# Single mutations in a minibinder against the metal-binding protein SmbP

A lone tyrosine, surrounded by lysines, marked the largely helical site examined here on the metal-binding protein SmbP from Gammaproteobacteria. The binder was an 82-residue minibinder. Every effect on binding described below, like every structure, was computed rather than measured.

Target sequence: MKMKKISTVASSAILALMISGNVFAAENAEGVKEHMGLTLEKTKEAQAAAAAGNKEECVKSIKAAKQHYKEVTGDAAGKPLQDAVKVLKVGQEECEKGDTQKAASTLTEVVSAIDKINAAVK

Starting binder sequence: LSRQTRRRIMRELRRLIQQGAQQPLPQDDFNILEWMLADEDFDDETLARILQNQATNIGRRAGFSRRTQRRLRRLIRRRIFQ

Co-folded model of the target and the binder:
Amino acid sequence: MKMKKISTVASSAILALMISGNVFAAENAEGVKEHMGLTLEKTKEAQAAAAAGNKEECVKSIKAAKQHYKEVTGDAAGKPLQDAVKVLKVGQEECEKGDTQKAASTLTEVVSAIDKINAAVK
Amino acid sequence: LSRQTRRRIMRELRRLIQQGAQQPLPQDDFNILEWMLADEDFDDETLARILQNQATNIGRRAGFSRRTQRRLRRLIRRRIFQ
């Protein structure tokens, strides 16, 4: 119930902000930046775990990255992120099979892709 | 919701989005959404929010109008909470 009232207040501000649209873009970018940053952090943790041969921590960290990726919307949720997540899925499968050194290489590619996306998010 | 019910909802969403798209959408995007959700238990409110967010992203790529996206978001909530 409280969340609906918060959304109602935000809706009223939206009418005023049609004149000042940059404020909503900044607020949305801050939320997206936070979730993309945590996605990157958890993917780096998965890469390190895979490099150490720890398949269980690799998978756990990828699941944590998914918790943040699921909240990403807007321009950041476009094709580059979708392509990066396809590779992240491959890395998870490799860790689950115990191919942790191959997974570490795969996850390096994901880290690089997400890093590029994060550089574009203000 | 049970795993079987979630899979049914995902298949229905995929069908509805593909039917509304001006061109065929990559099947991999739906498979990624299914993969993203498969390992976790969500309460119904969290599941609704996730499906709304990601289906809206896919709908935007499909060229959905704002009206169609609002209809899609309402449908998702009806499926989960009915």

In the starting model, binder helix 2 laid Ile32, Trp35 and Met36 against a target surface that included Lys66, Tyr69, Val85 and Leu88. Binder Asp28, Asp39 and Arg49 formed salt bridges with target Lys86, Lys66 and Glu71, respectively.

Each variant added one mutation to the parent sequence, meaning the best design at that point, and was compared with it. A mutation was carried forward only where stated.

## 1. p.Met36Ile

Predicted binding was essentially unchanged by p.Met36Ile, and the parent sequence was kept. In binder helix 2, Met36 had rested against target Lys66, Tyr69 and Lys70, whereas the shorter, branched isoleucine reached only Lys70. The binder shifted, gaining hydrogen bonding between its Asn31 and target Gln82 while losing, among other contacts, the bond from its Glu40 to target Gln67. Gains and losses may have roughly cancelled.

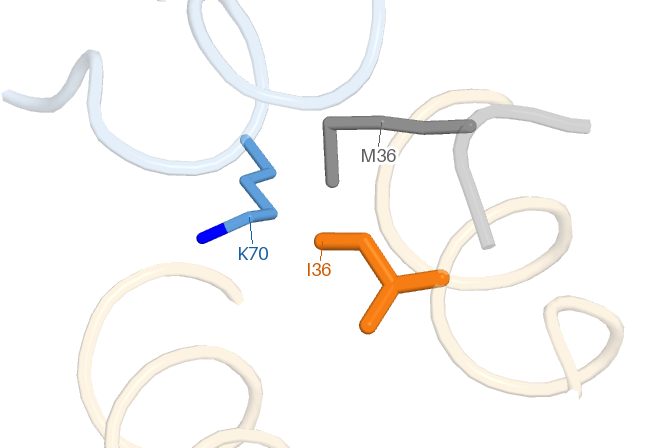
The p.Met36Ile site with target Lys70, the old binder overlaid on the new pose; the old side chain is gray, the new one orange and target residues blue. Dashes in these pictures mark polar contacts in a single prediction; the description keeps to bonds found in a majority of the models.

## 2. p.Asp39Phe

The calculation strongly disfavored p.Asp39Phe. Asp39, in the binder loop after helix 2, had formed a salt bridge with target Lys66, and the variant could not be placed reliably on the target. Phenylalanine offers a lysine no negative charge, so loss of that pairing was a likely cause.

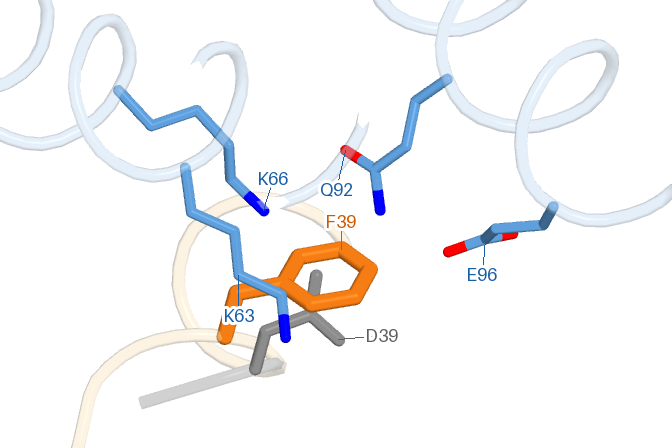
The p.Asp39Phe variant overlaid on the parent pose, with target Lys63, Lys66, Gln92 and Glu96.

## 3. p.Met36Gly

The p.Met36Gly variant scored far below the parent sequence. Glycine removed the side chain that had lain against target Lys66, Tyr69 and Lys70, and no dependable model of the complex emerged. Besides giving up nonpolar contact, the flexible glycine may have destabilized binder helix 2.

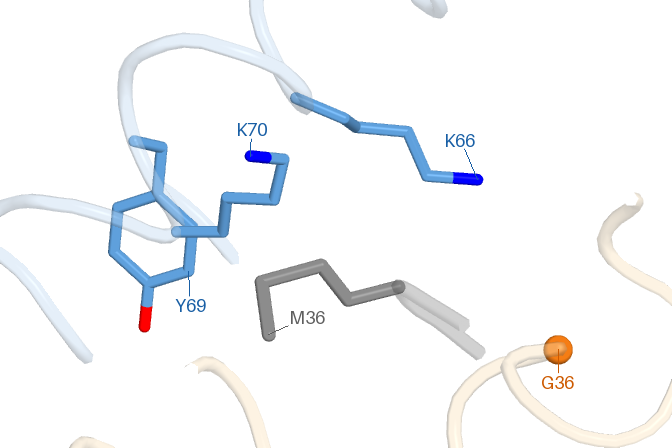
The p.Met36Gly variant superimposed on the parent pose, beside target Lys66, Tyr69 and Lys70.

## 4. p.Arg60Leu

Predicted binding was reduced by p.Arg60Leu. Arg60, in binder helix 3, had only grazed target Gly74, yet with leucine the binder's placement became uncertain. So marginal a contact did not readily explain the loss.

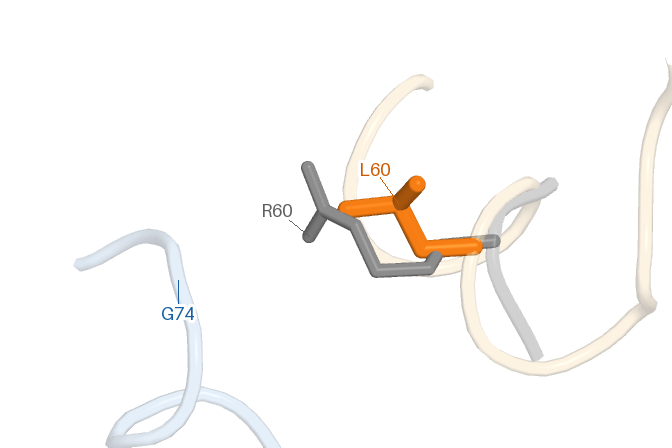
The p.Arg60Leu variant overlaid on the parent pose, with target Gly74.

## 5. p.Asp39Asn

With p.Asp39Asn, predicted binding was much weaker. The parent's loop aspartate had paired with target Lys66, while the variant gave no trustworthy bound arrangement. Asparagine is close to aspartate in size and shape but neutral, which suggested that lost charge, more than added bulk, also lay behind the phenylalanine result.

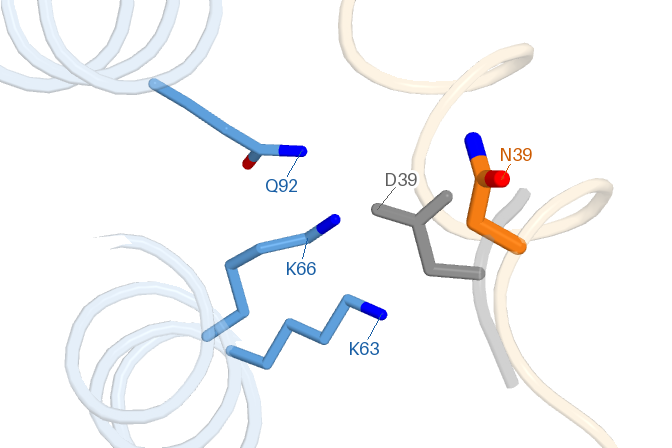
The p.Asp39Asn variant set on the parent pose, with target Lys63, Lys66 and Gln92.

## 6. p.Asn31Asp

The calculation favored p.Asn31Asp, and this variant became the parent sequence. Neither residue at this helix 2 position touched the target consistently. Elsewhere, binder Asp29 gained a hydrogen bond to target Gln82, binder Ile32 met target Lys89, and binder Arg61 hydrogen-bonded to the backbone of target Ala77. The benefit appeared indirect, perhaps because extra negative charge suited the lysine-rich site.

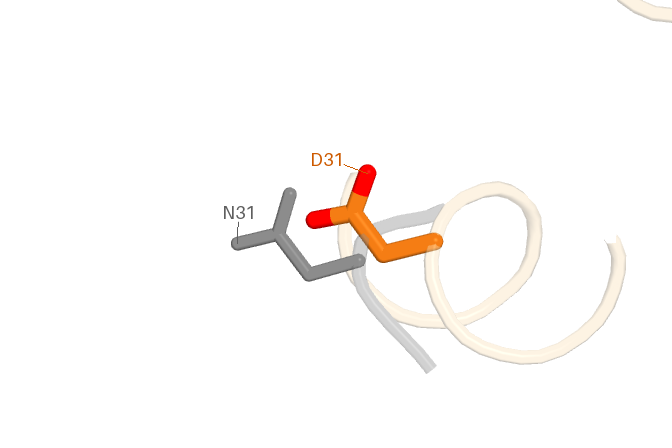
The p.Asn31Asp site, with no target residue close enough to be drawn.

## 7. p.Met36Gln

The mutation p.Met36Gln was expected to hurt binding severely. Methionine had fitted against target Lys66, Tyr69 and Lys70, but the glutamine variant had no well-defined position on the target. Glutamine has a similar reach, so its polar amide was probably a poor match for an aromatic ring and the hydrocarbon stems of lysines.

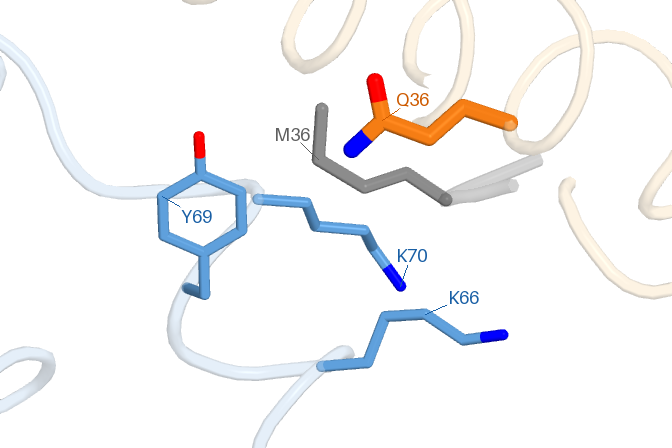
The p.Met36Gln variant overlaid on the parent pose, with target Lys66, Tyr69 and Lys70.

## 8. p.Asp29Gly

Predicted binding was sharply reduced by p.Asp29Gly. Binder Asp29 had been hydrogen-bonded to target Gln82, and without it the complex could not be modelled with confidence. The mutation removed a bonding group and a negative charge and may also have loosened helix 2; this variant did not separate those effects.

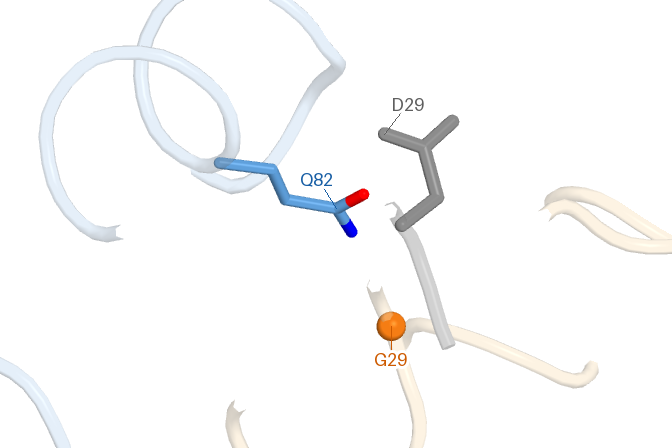
The p.Asp29Gly site with target Gln82.

## 9. p.Glu45Ala

The p.Glu45Ala variant scored above the parent sequence and replaced it. Position 45, in binder helix 3, made no persistent target contact before or after. The binder shifted, and its Asp44 came against target Val9, outside the main site. Alanine favors helices and may have steadied this one, but the contacts gave no clear explanation.

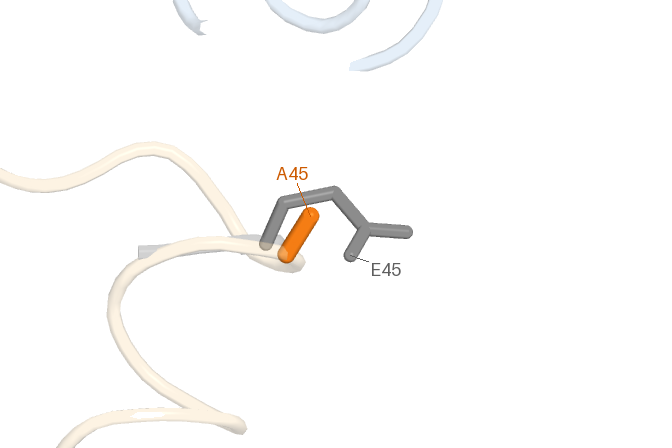
The p.Glu45Ala site, the old binder overlaid on the new pose, with no target residue near enough to show.

## 10. p.Glu40Asn

Predicted binding was improved by p.Glu40Asn, which was carried forward. By this stage, Glu40 in the binder loop only brushed target Gln67 and Lys70, whereas asparagine formed a hydrogen bond with Gln67. Binder Ile32 also exchanged its contact with target Lys89 for one with Gln82. The shorter amide, able to both donate and accept hydrogen bonds, may have been a better partner for Gln67.

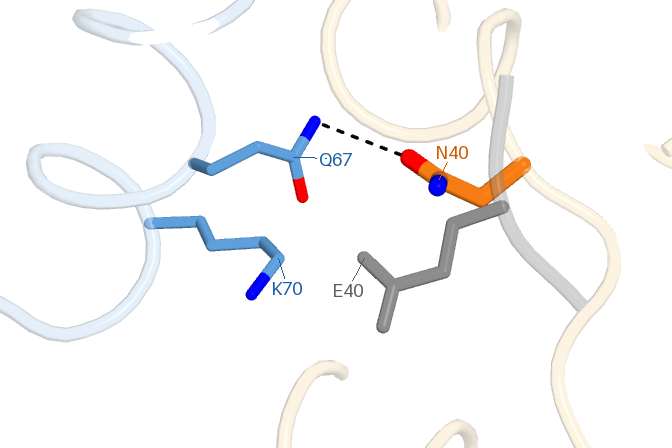
The p.Glu40Asn site with target Gln67 and Lys70.

## 11. p.Arg61His

The mutation p.Arg61His was heavily disfavored by the calculation. From binder helix 3, Arg61 had hydrogen-bonded to the backbone of target Ala77 and lain along Gly78 and Gln82. Histidine kept only the Gln82 contact, the binder moved, and its Asp39 lost a salt bridge with target Lys63. Histidine was probably too short to reach the target loop.

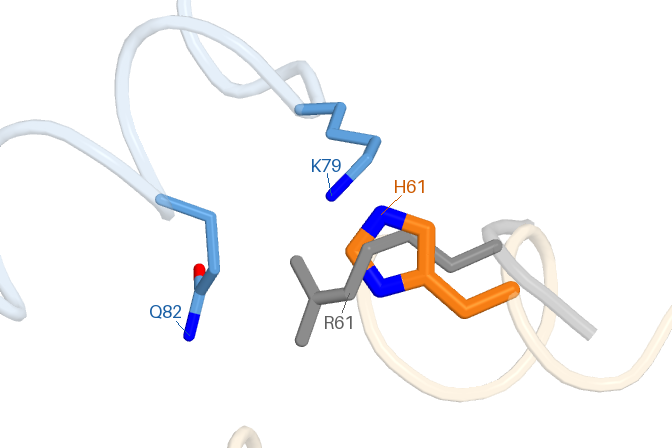
The p.Arg61His site with target Lys79 and Gln82, the old binder overlaid on the new pose.

## 12. p.Arg49Tyr

For p.Arg49Tyr, predicted binding was far weaker. Arg49, in binder helix 3, had formed a salt bridge with target Glu71 despite the nearby positive charge of target Lys70. Tyrosine made only glancing contact with Glu71, and in the altered pose binder Ile32 lost touch with target Gln82. The salt bridge seemed to be worth more than any relief from repulsion.

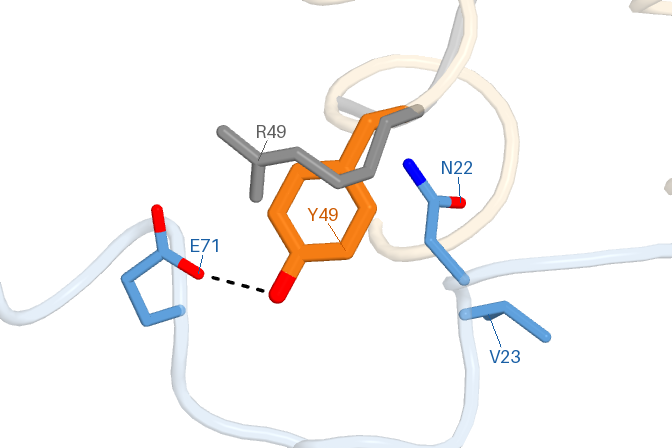
The p.Arg49Tyr site with target Asn22, Val23 and Glu71, the old binder superimposed on the new pose.

## 13. p.Asp28Arg

The p.Asp28Arg variant scored far below the parent sequence. Asp28, in binder helix 2, had sat against target Lys86 in a salt bridge, and the variant yielded no reliable binding geometry. Reversing the charge presumably turned attraction into repulsion.

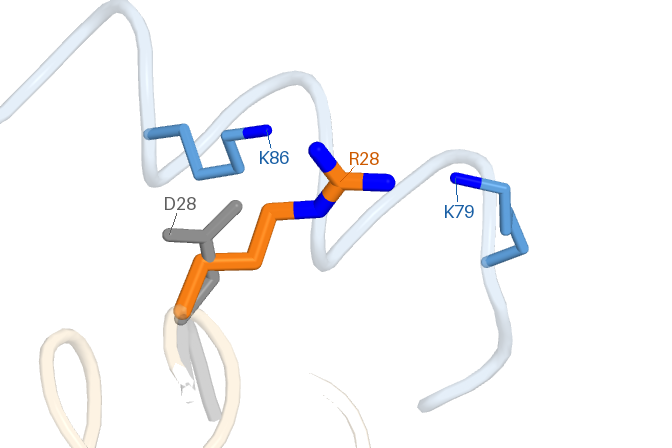
The p.Asp28Arg variant overlaid on the parent pose, with target Lys79 and Lys86.

## 14. p.Met36Trp

Predicted binding was greatly reduced by p.Met36Trp. Where methionine had nestled among target Lys66, Tyr69 and Lys70, tryptophan left the binder's position unresolved. Its rigid ring system was probably too large. Together with the isoleucine, glycine and glutamine variants, this pointed to a need for a medium-sized nonpolar side chain.

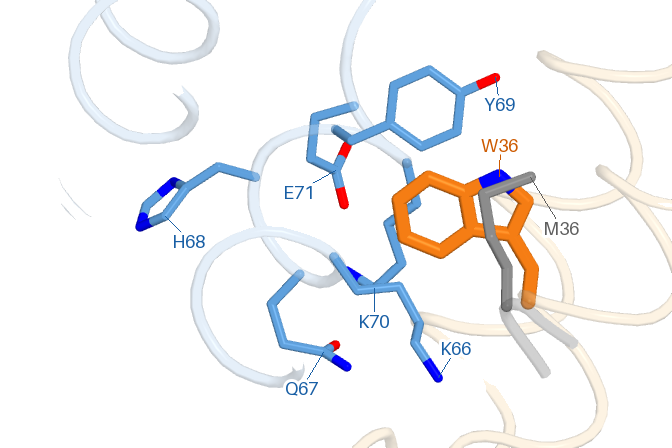
The p.Met36Trp variant set on the parent pose, with target Lys66, Gln67, His68, Tyr69, Lys70 and Glu71.

## 15. p.Asp39Asn

Applied to the updated parent sequence, p.Asp39Asn was again strongly disfavored by the calculation. Binder Asp39 now formed salt bridges with target Lys63 as well as Lys66, and the neutral variant once more lacked a credible docked model. The apparent need for negative charge had persisted through the intervening mutations.

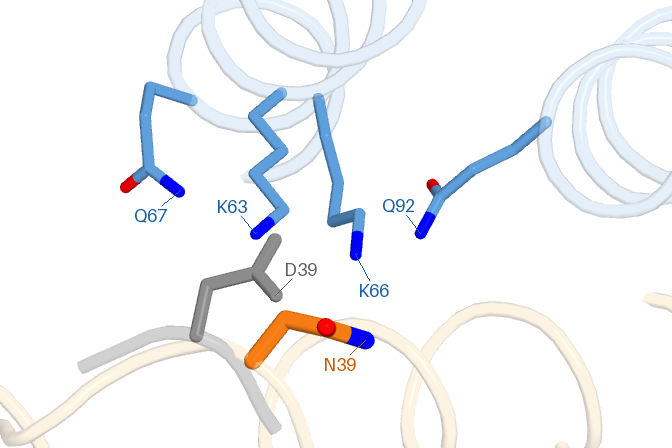
The p.Asp39Asn variant overlaid on the parent pose, with target Lys63, Lys66, Gln67 and Gln92.

## 16. p.Leu25Val

With p.Leu25Val, predicted binding was much stronger, and the mutation was kept. Neither leucine nor valine, in the binder loop before helix 2, had lasting contact with the target. Farther away, binder Asp41 came against target Lys63 and binder Gln54 against target Tyr69. The smaller, branched side chain may have altered the loop's shape, but its own contacts did not account for the gain.

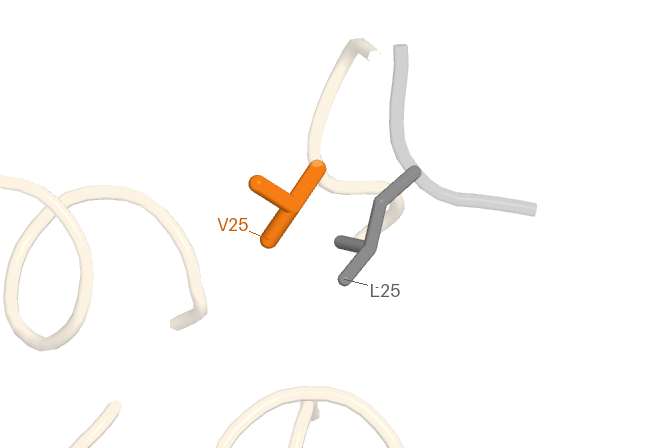
The p.Leu25Val site, with no target residue within drawing distance.

## The final design and the preferences of the site

The best design was variant 16, which combined p.Leu25Val, p.Asn31Asp, p.Glu40Asn and p.Glu45Ala. It scored far above the starting sequence, and its interface was predicted with confidence.

Final binder sequence: LSRQTRRRIMRELRRLIQQGAQQPVPQDDFDILEWMLADNDFDDATLARILQNQATNIGRRAGFSRRTQRRLRRLIRRRIFQ

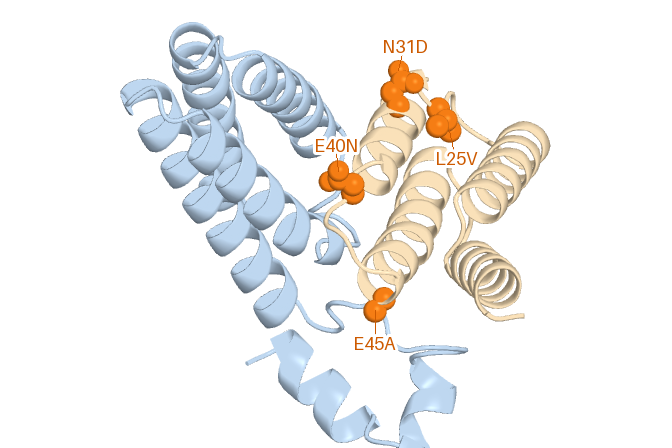
The whole final complex, with the target pale blue, the binder pale orange and the side chains that differ from the start as orange spheres.

The predictions favored a nonpolar center on binder helix 2. Met36 lay against target Lys66, Tyr69 and Lys70, and this position suited a medium-sized hydrophobic residue: isoleucine was tolerated, while glycine, glutamine and tryptophan were not. Binder Ile32 covered target Tyr69 and Val85, and binder Trp35 reached target Leu88, Lys89 and Gln92, although neither position was varied.

Around that center, the predictions favored complementary charges and hydrogen bonds. Acidic binder residues faced the lysines, with Asp28 at target Lys86 and Asp39 at target Lys63 and Lys66, while binder Asp29 bonded to target Gln82. Helix 3 was best served by long basic side chains: Arg49 for target Glu71, Arg61 for the backbone of target Ala77, and Arg60, which paired with target Asp75 in the final model.

The changes to avoid, by these predictions, were removing or reversing the charge of those aspartates and replacing those arginines with largely neutral residues. Predicted gains came from the margins, through a short amide at binder position 40 and through Val25, Asp31 and Ala45, which appeared to act indirectly.